# A nanobody against the autoproteolytic subunit of DNA polymerase V

One isoleucine, carried on a loop and ringed by nanobody side chains, marks this site on the autoproteolytic subunit of bacterial translesion error-prone DNA polymerase V. All structures and outcomes here are predictions from models, and none has been checked by experiment.

Target sequence: MYYKASFSTKCYIPLVLSPVCAGFPSPATDYIDKKIDLNEYIVKHPEATFYVKCQGDSMLGAGIHPGDILVVDRSLIAANGNIVVAVVNGEFTVKKLIMRGKNIFLAAENQNYSDLLITECMEFEIWGVVTTVIHSV

Starting nanobody: QVQLVESGGGLVQAGGSLRLSCAASGYTSSIYKSGWYRQAPGKERELVAGIELIDGTTYYADSVKGRFTISRDNAKNTVYLQMNSLKPEDTAVYYCAAQARGAYPASYWGQGTQVTVSS

Here is the predicted structure of the unmutated complex.
């Protein structure tokens, strides 16, 4: 399941540049007055960017949990080591792309899962590159 | 297997124009997406422009919109980047890239071509 990125209203909110300790508020006088709109900050190519809700736990080691929202940019050409949304034999999956020699592996970031070697018998396409994970605490 | 060869780079004055070419050879029928990336010294490689080869959809970085145009010639297996109104900040090594279907390899990159824009 995925949703195409779209925004029509800018919302600039201060980005605090001073260190913030958990449970102890920093004085306001120490931070730099810089404001960002989060959509502009994280969505570089809106016409090619989609939000994908993560299901499953194969990428826990990369900080991706079930229910997280993945920001996926379809304009990018995937590089070795990128986390990608791929289609393998018609099924969507989120894995780390490993290109080693002549081989392509889709690697999980969870020791309970095996890497998948992509073979000539498989239909394989990279759908998009994951650029940001939105995780609620 | 696919090879990508860039050409058309060089030195140009600010406000000038260049056209980069990316010629693909080998098993080019597997390629469904192409693009141009650039990398300035000390910076990360960034997408400049991309094109979907099946339907022609194009993408541009904000910094180049209105100045750069990506296009293709499917008969020649070549993707072009027309760069107009060049600025010194456009100085970088420009790389052609392609995304392919199938088992090997998933992505291809050219060796790069230098573009230098003098003020």

Numbering runs sequentially along each chain, with no antibody scheme. The isoleucine is target I77, and around it lie binder K33, Y37, A97, Q99 and W109. Each variant makes one or more replacements in the incumbent, the best binder so far.

## CDR3 and the target's strands

Problem. What does A103V, in the binder's CDR3, do to computed binding?

Solution. It stays about level, and the starting design remains the incumbent. Alanine rests against target E120, whereas valine gives up that contact and only grazes target I104.

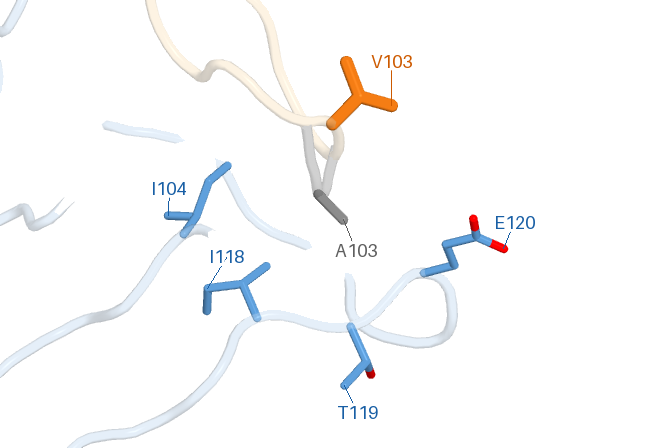
Binder A103V near target I104, I118, T119 and E120, with the old side chain gray, the new one orange and target residues blue. Here and below, any dashes link polar atoms that lie close in one sampled model; only those that persist from model to model count as bonds in the text.

Problem. How does P105F, further along CDR3, rank?

Solution. It ranks higher and becomes the incumbent. Proline hardly reaches target I104, but phenylalanine lies against target L97, M99, I104, F124 and I126. Covering this hydrophobic patch plausibly outweighs the contacts lost between binder Q99 and target I126, and between binder Y104 and target G101 and K102.

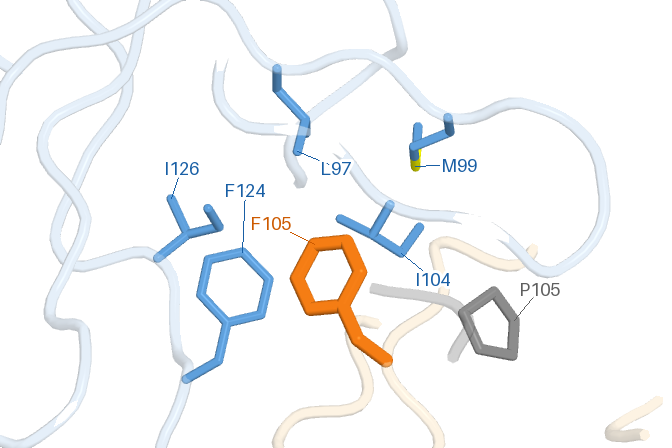
Binder P105F with target L97, M99, I104, F124 and I126.

## Around the isoleucine loop and its flanks

Problem. What follows from combining A103L and S107T in CDR3?

Solution. The variant scores far below the incumbent. Beforehand, binder A103 touches target E120 and binder S107 hydrogen-bonds to the backbone of target A78; afterward, the nanobody cannot be placed reliably. Threonine's extra methyl may disturb that bond, but neither replacement is tested alone.

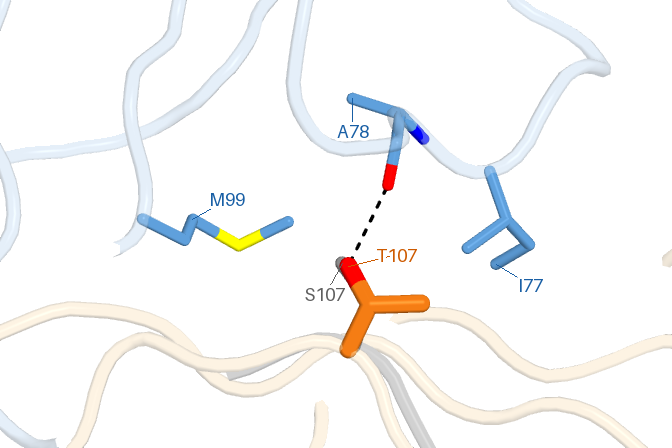
Binder S107T with target I77, A78 and M99.

Problem. Is CDR3's Q99F expected to strengthen or weaken binding?

Solution. A much weaker binder is expected. Glutamine leans on target I77 and hydrogen-bonds to the backbone of target A78. Phenylalanine is bulkier and cannot make that bond, which may be why no trustworthy pose emerges.

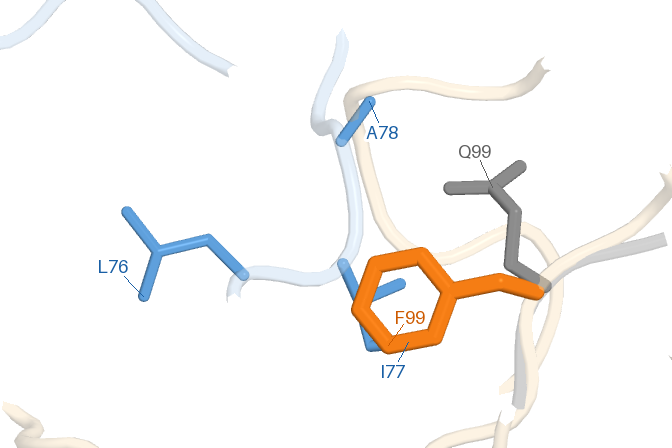
Binder Q99F, laid onto the earlier design's pose, with target L76, I77 and A78.

Problem. How do I54R in CDR2 and A103P in CDR3 fare together?

Solution. Computed binding goes up, and both are carried forward. Binder I54 has no steady partner, while arginine forms a salt bridge with target E125, despite the like charge of target R74 nearby. Binder R101 loses its own bridge to E125, and binder K33 gains a hydrogen bond to the backbone of target L76. Proline keeps the contact with target E120 and may stiffen CDR3. The credit cannot be divided between the replacements.

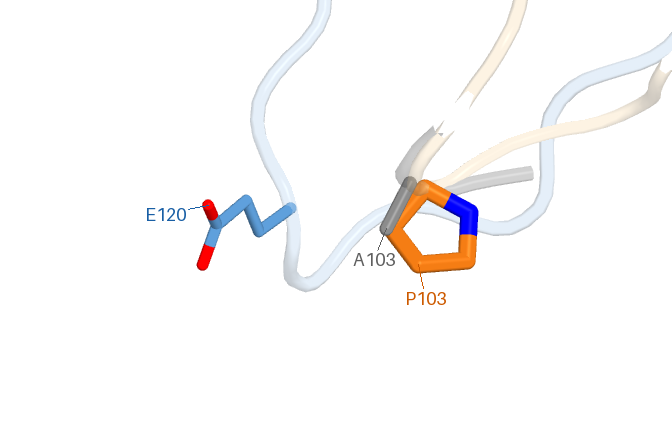
Binder A103P beside target E120.

Problem. Where does K33R, in CDR1, place the design?

Solution. It ranks alongside the incumbent, so lysine stays. Both side chains touch target I77 and hydrogen-bond to the backbone of target R74. Arginine trades the bond to target L76 for bonds to the backbone of target I126 and W127, but its charge sits close to R74, perhaps cancelling the gain.

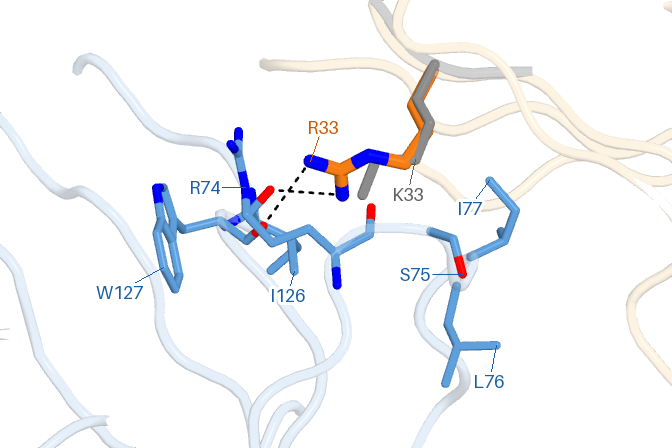
Binder K33R with target R74, S75, L76, I77, I126 and W127.

Problem. What is the effect of S107R in CDR3?

Solution. Computed binding goes down sharply. Serine's hydrogen bond to the backbone of target A78 gives way to a complex with no dependable pose. A long, charged side chain probably does not fit where the small hydroxyl sits.

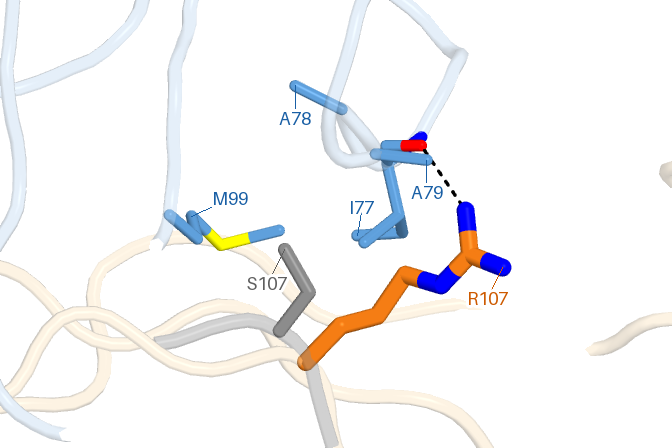
Binder S107R with target I77, A78, A79 and M99.

Problem. How does R54P in CDR2, paired with R101N in CDR3, compare?

Solution. The pair is inferior by the score. Proline loses the salt bridge to target E125, and asparagine loses R101's packing against the same residue, merely brushing target F124. Leaving that acid without either arginine is a likely cost, though proline could also distort CDR2.

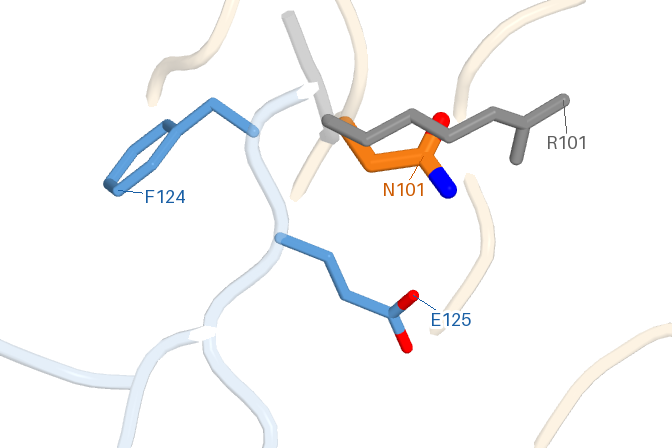
Binder R101N beside target F124 and E125.

## Along CDR3 and the hydrophobic patch

Problem. What happens with F105K in CDR3?

Solution. The variant scores above the incumbent and replaces it. Lysine gives up phenylalanine's broad packing and only skims target M99 and I104. Elsewhere, binder Q99 gains contact with target A78 and I126, and binder A106 with target L97. Binder Y59 leaves target E47, and the backbone bond between binder G102 and target F124 disappears. The loop may settle better overall, but lysine's own contacts do not explain the gain.

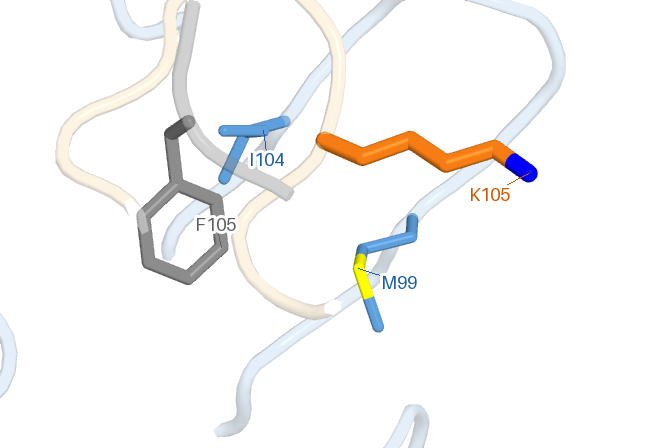
Binder F105K with target M99 and I104, the old binder laid onto the new pose.

Problem. Does the neighbouring replacement Y104V alter the ranking?

Solution. Not appreciably, and tyrosine is kept. It lies loosely along target G101 through I104, whereas valine presses on target K102. Binder P103 also gains contact with target T119, and binder A106 with target M99, without evident benefit.

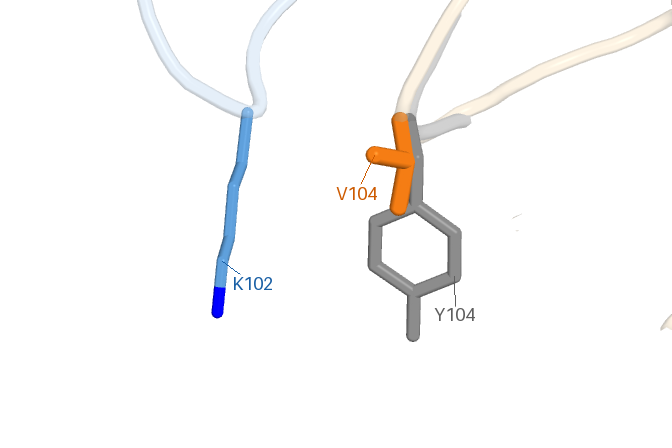
Binder Y104V beside target K102.

Problem. With binder K105 now in place, how does Q99F fare?

Solution. It ranks far lower. Glutamine here fits against target I77, A78 and I126 while keeping its hydrogen bond to the A78 backbone, and phenylalanine again leaves the pose uncertain. The same result in two backgrounds suggests a need for glutamine's shape or its amide.

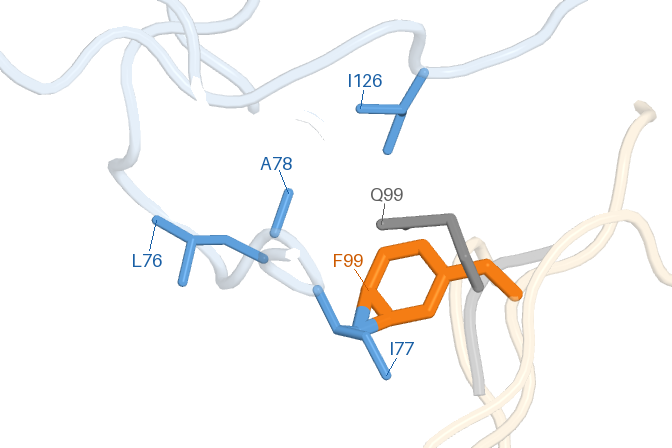
Binder Q99F with target L76, I77, A78 and I126.

Problem. What is predicted for K105W in CDR3?

Solution. It is expected to be a far weaker binder. Unlike lysine, tryptophan covers target L97, M99, I104, F124 and I126, as phenylalanine does. However, binder Q99 loses target I126 and binder A106 loses target L97. A ring can evidently improve on proline here, yet it may keep its neighbours from approaching as closely as lysine allows.

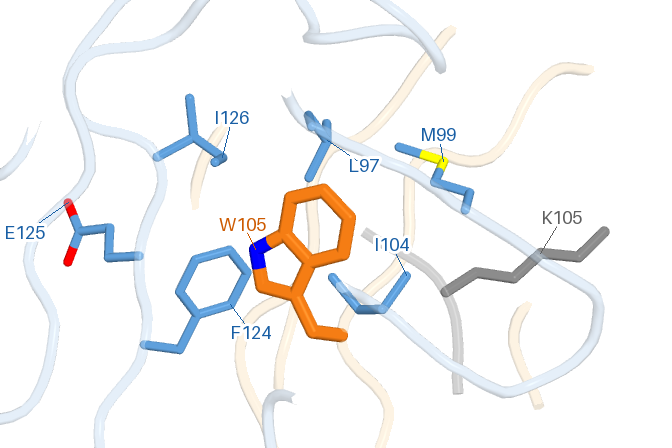
Binder K105W with target L97, M99, I104, F124, E125 and I126, the old binder laid onto the new pose.

## The middle of CDR3

Problem. How does Y104I score?

Solution. It is about even with the incumbent and is not adopted. The binder's new isoleucine turns a glancing touch on target K102 into packing, and binder P103 reaches target T119. As with valine, these additions seem to matter little.

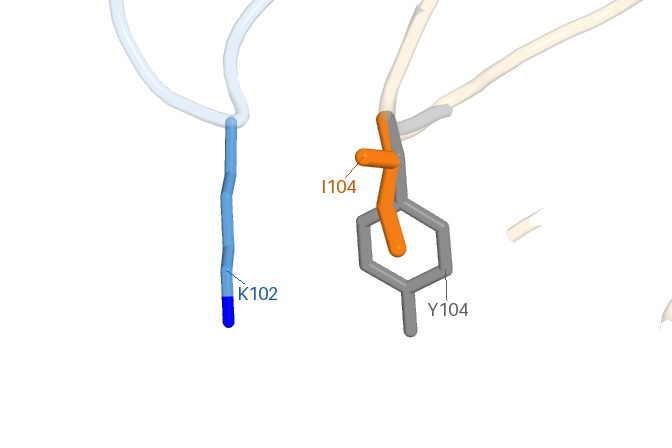
Binder Y104I beside target K102.

Problem. What does R101N do by itself?

Solution. Computed binding holds steady, and arginine stays. By now it only brushes target F124 and E125, and asparagine keeps the light touch on F124. A salt bridge from binder K65 to target E47 also drops out. This points to R54P as the costly half of the earlier pair, although the incumbent has since changed.

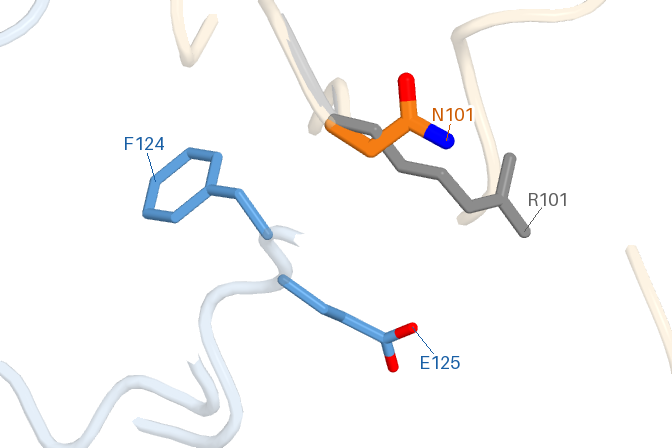
Binder R101N with target F124 and E125.

Problem. Where do P103Y and Y104G rank together?

Solution. They rank lower. Tyrosine extends proline's contact with target E120 to I118 and T119, while glycine stays in only faint contact with the target. Binder G102 regains its backbone bond to target F124, but binder Q99 loses its packing against target A78. Removing proline and adding glycine may loosen the loop, though their effects are not separated.

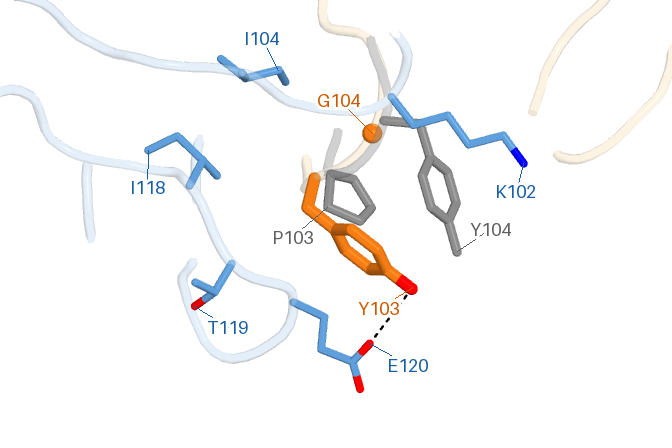
Binder P103Y and Y104G with target K102, I104, I118, T119 and E120.

Problem. How does Y104D, which adds a negative charge, compare?

Solution. The score hardly distinguishes them, so the incumbent stands. Like tyrosine, aspartate only skirts target G101 through I104, and it forms no salt bridge with target K102. Opposite charges can lie near each other without pairing.

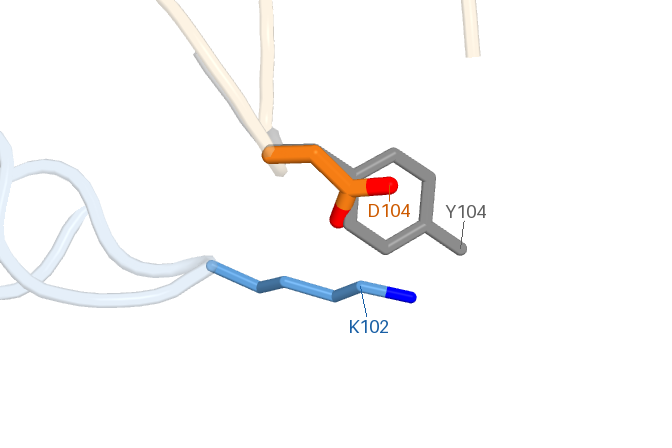
Binder Y104D beside target K102.

## The base of CDR3 and the CDR2 flank

Problem. What comes of S107L in CDR3?

Solution. It is greatly inferior by the score. Leucine has no hydroxyl for the backbone of target A78, and no convincing pose is found. With the arginine result and the threonine-containing pair, this suggests a tight space suited to serine.

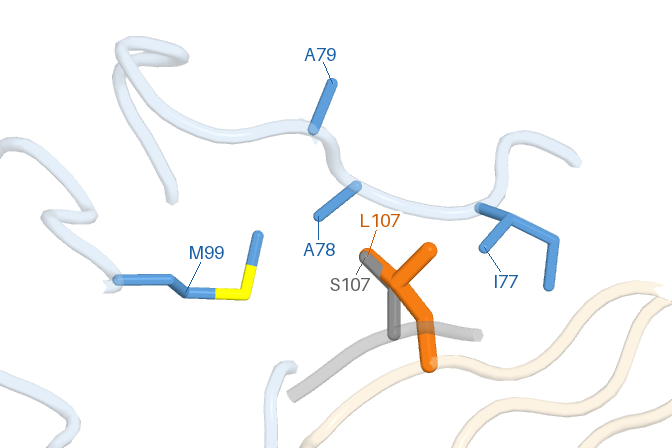
Binder S107L with target I77, A78, A79 and M99.

Problem. How do Y59L in CDR2 and Q99S in CDR3 affect computed binding?

Solution. It goes down steeply. Leucine keeps tyrosine's contact with target S75 but exchanges target A48 for H45 and E47. Serine scarcely reaches target I77 and loses glutamine's hydrogen bond and packing, while binder K33 also slips off I77. The Q99F results make position 99 a likely cause, but Y59L may contribute.

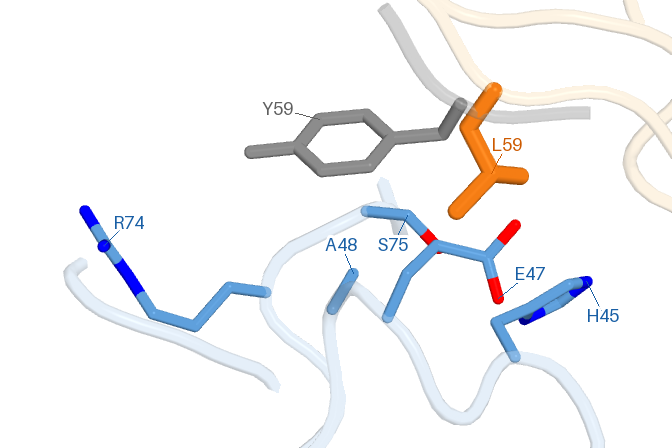
Binder Y59L with target H45, E47, A48, R74 and S75.

## The whole interface

The best design is the incumbent established by F105K. It differs from the start by I54R, A103P and P105K, ranks far higher, and has a confidently predicted interface.

Final nanobody: QVQLVESGGGLVQAGGSLRLSCAASGYTSSIYKSGWYRQAPGKERELVAGIELRDGTTYYADSVKGRFTISRDNAKNTVYLQMNSLKPEDTAVYYCAAQARGPYKASYWGQGTQVTVSS

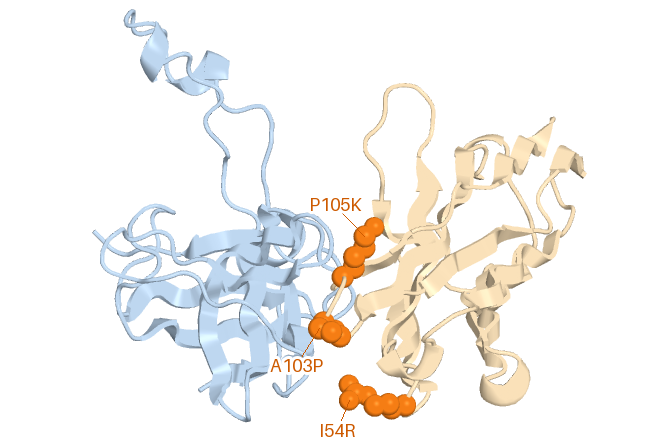
The final complex, with the target pale blue, the binder pale orange and side chains that differ from the start as orange spheres.

The predictions favor a binder that surrounds target I77 and hydrogen-bonds to the backbone nearby. Glutamine at binder position 99 and serine at 107 both bond to target A78, while binder Y37 bonds to target I77, and binder K33 to target R74 and L76. On one flank, binder L47 and Y59 cover target S75 and its surroundings, and binder K65 pairs with target E47. On the other, target E125 meets the ring of binder Y32 and the positive charge of binder R54, an arginine favored in combination with proline at 103.

At binder position 105, the predictions prefer flexible lysine to a large aromatic ring, despite the hydrophobic patch opposite. Position 104 tolerates valine, isoleucine or aspartate, 101 accepts asparagine, and 33 accepts arginine. The changes to avoid are replacing binder Q99, enlarging binder S107 and putting tryptophan at 105, along with the pairs that remove both arginines near target E125 or put tyrosine and glycine at binder positions 103 and 104.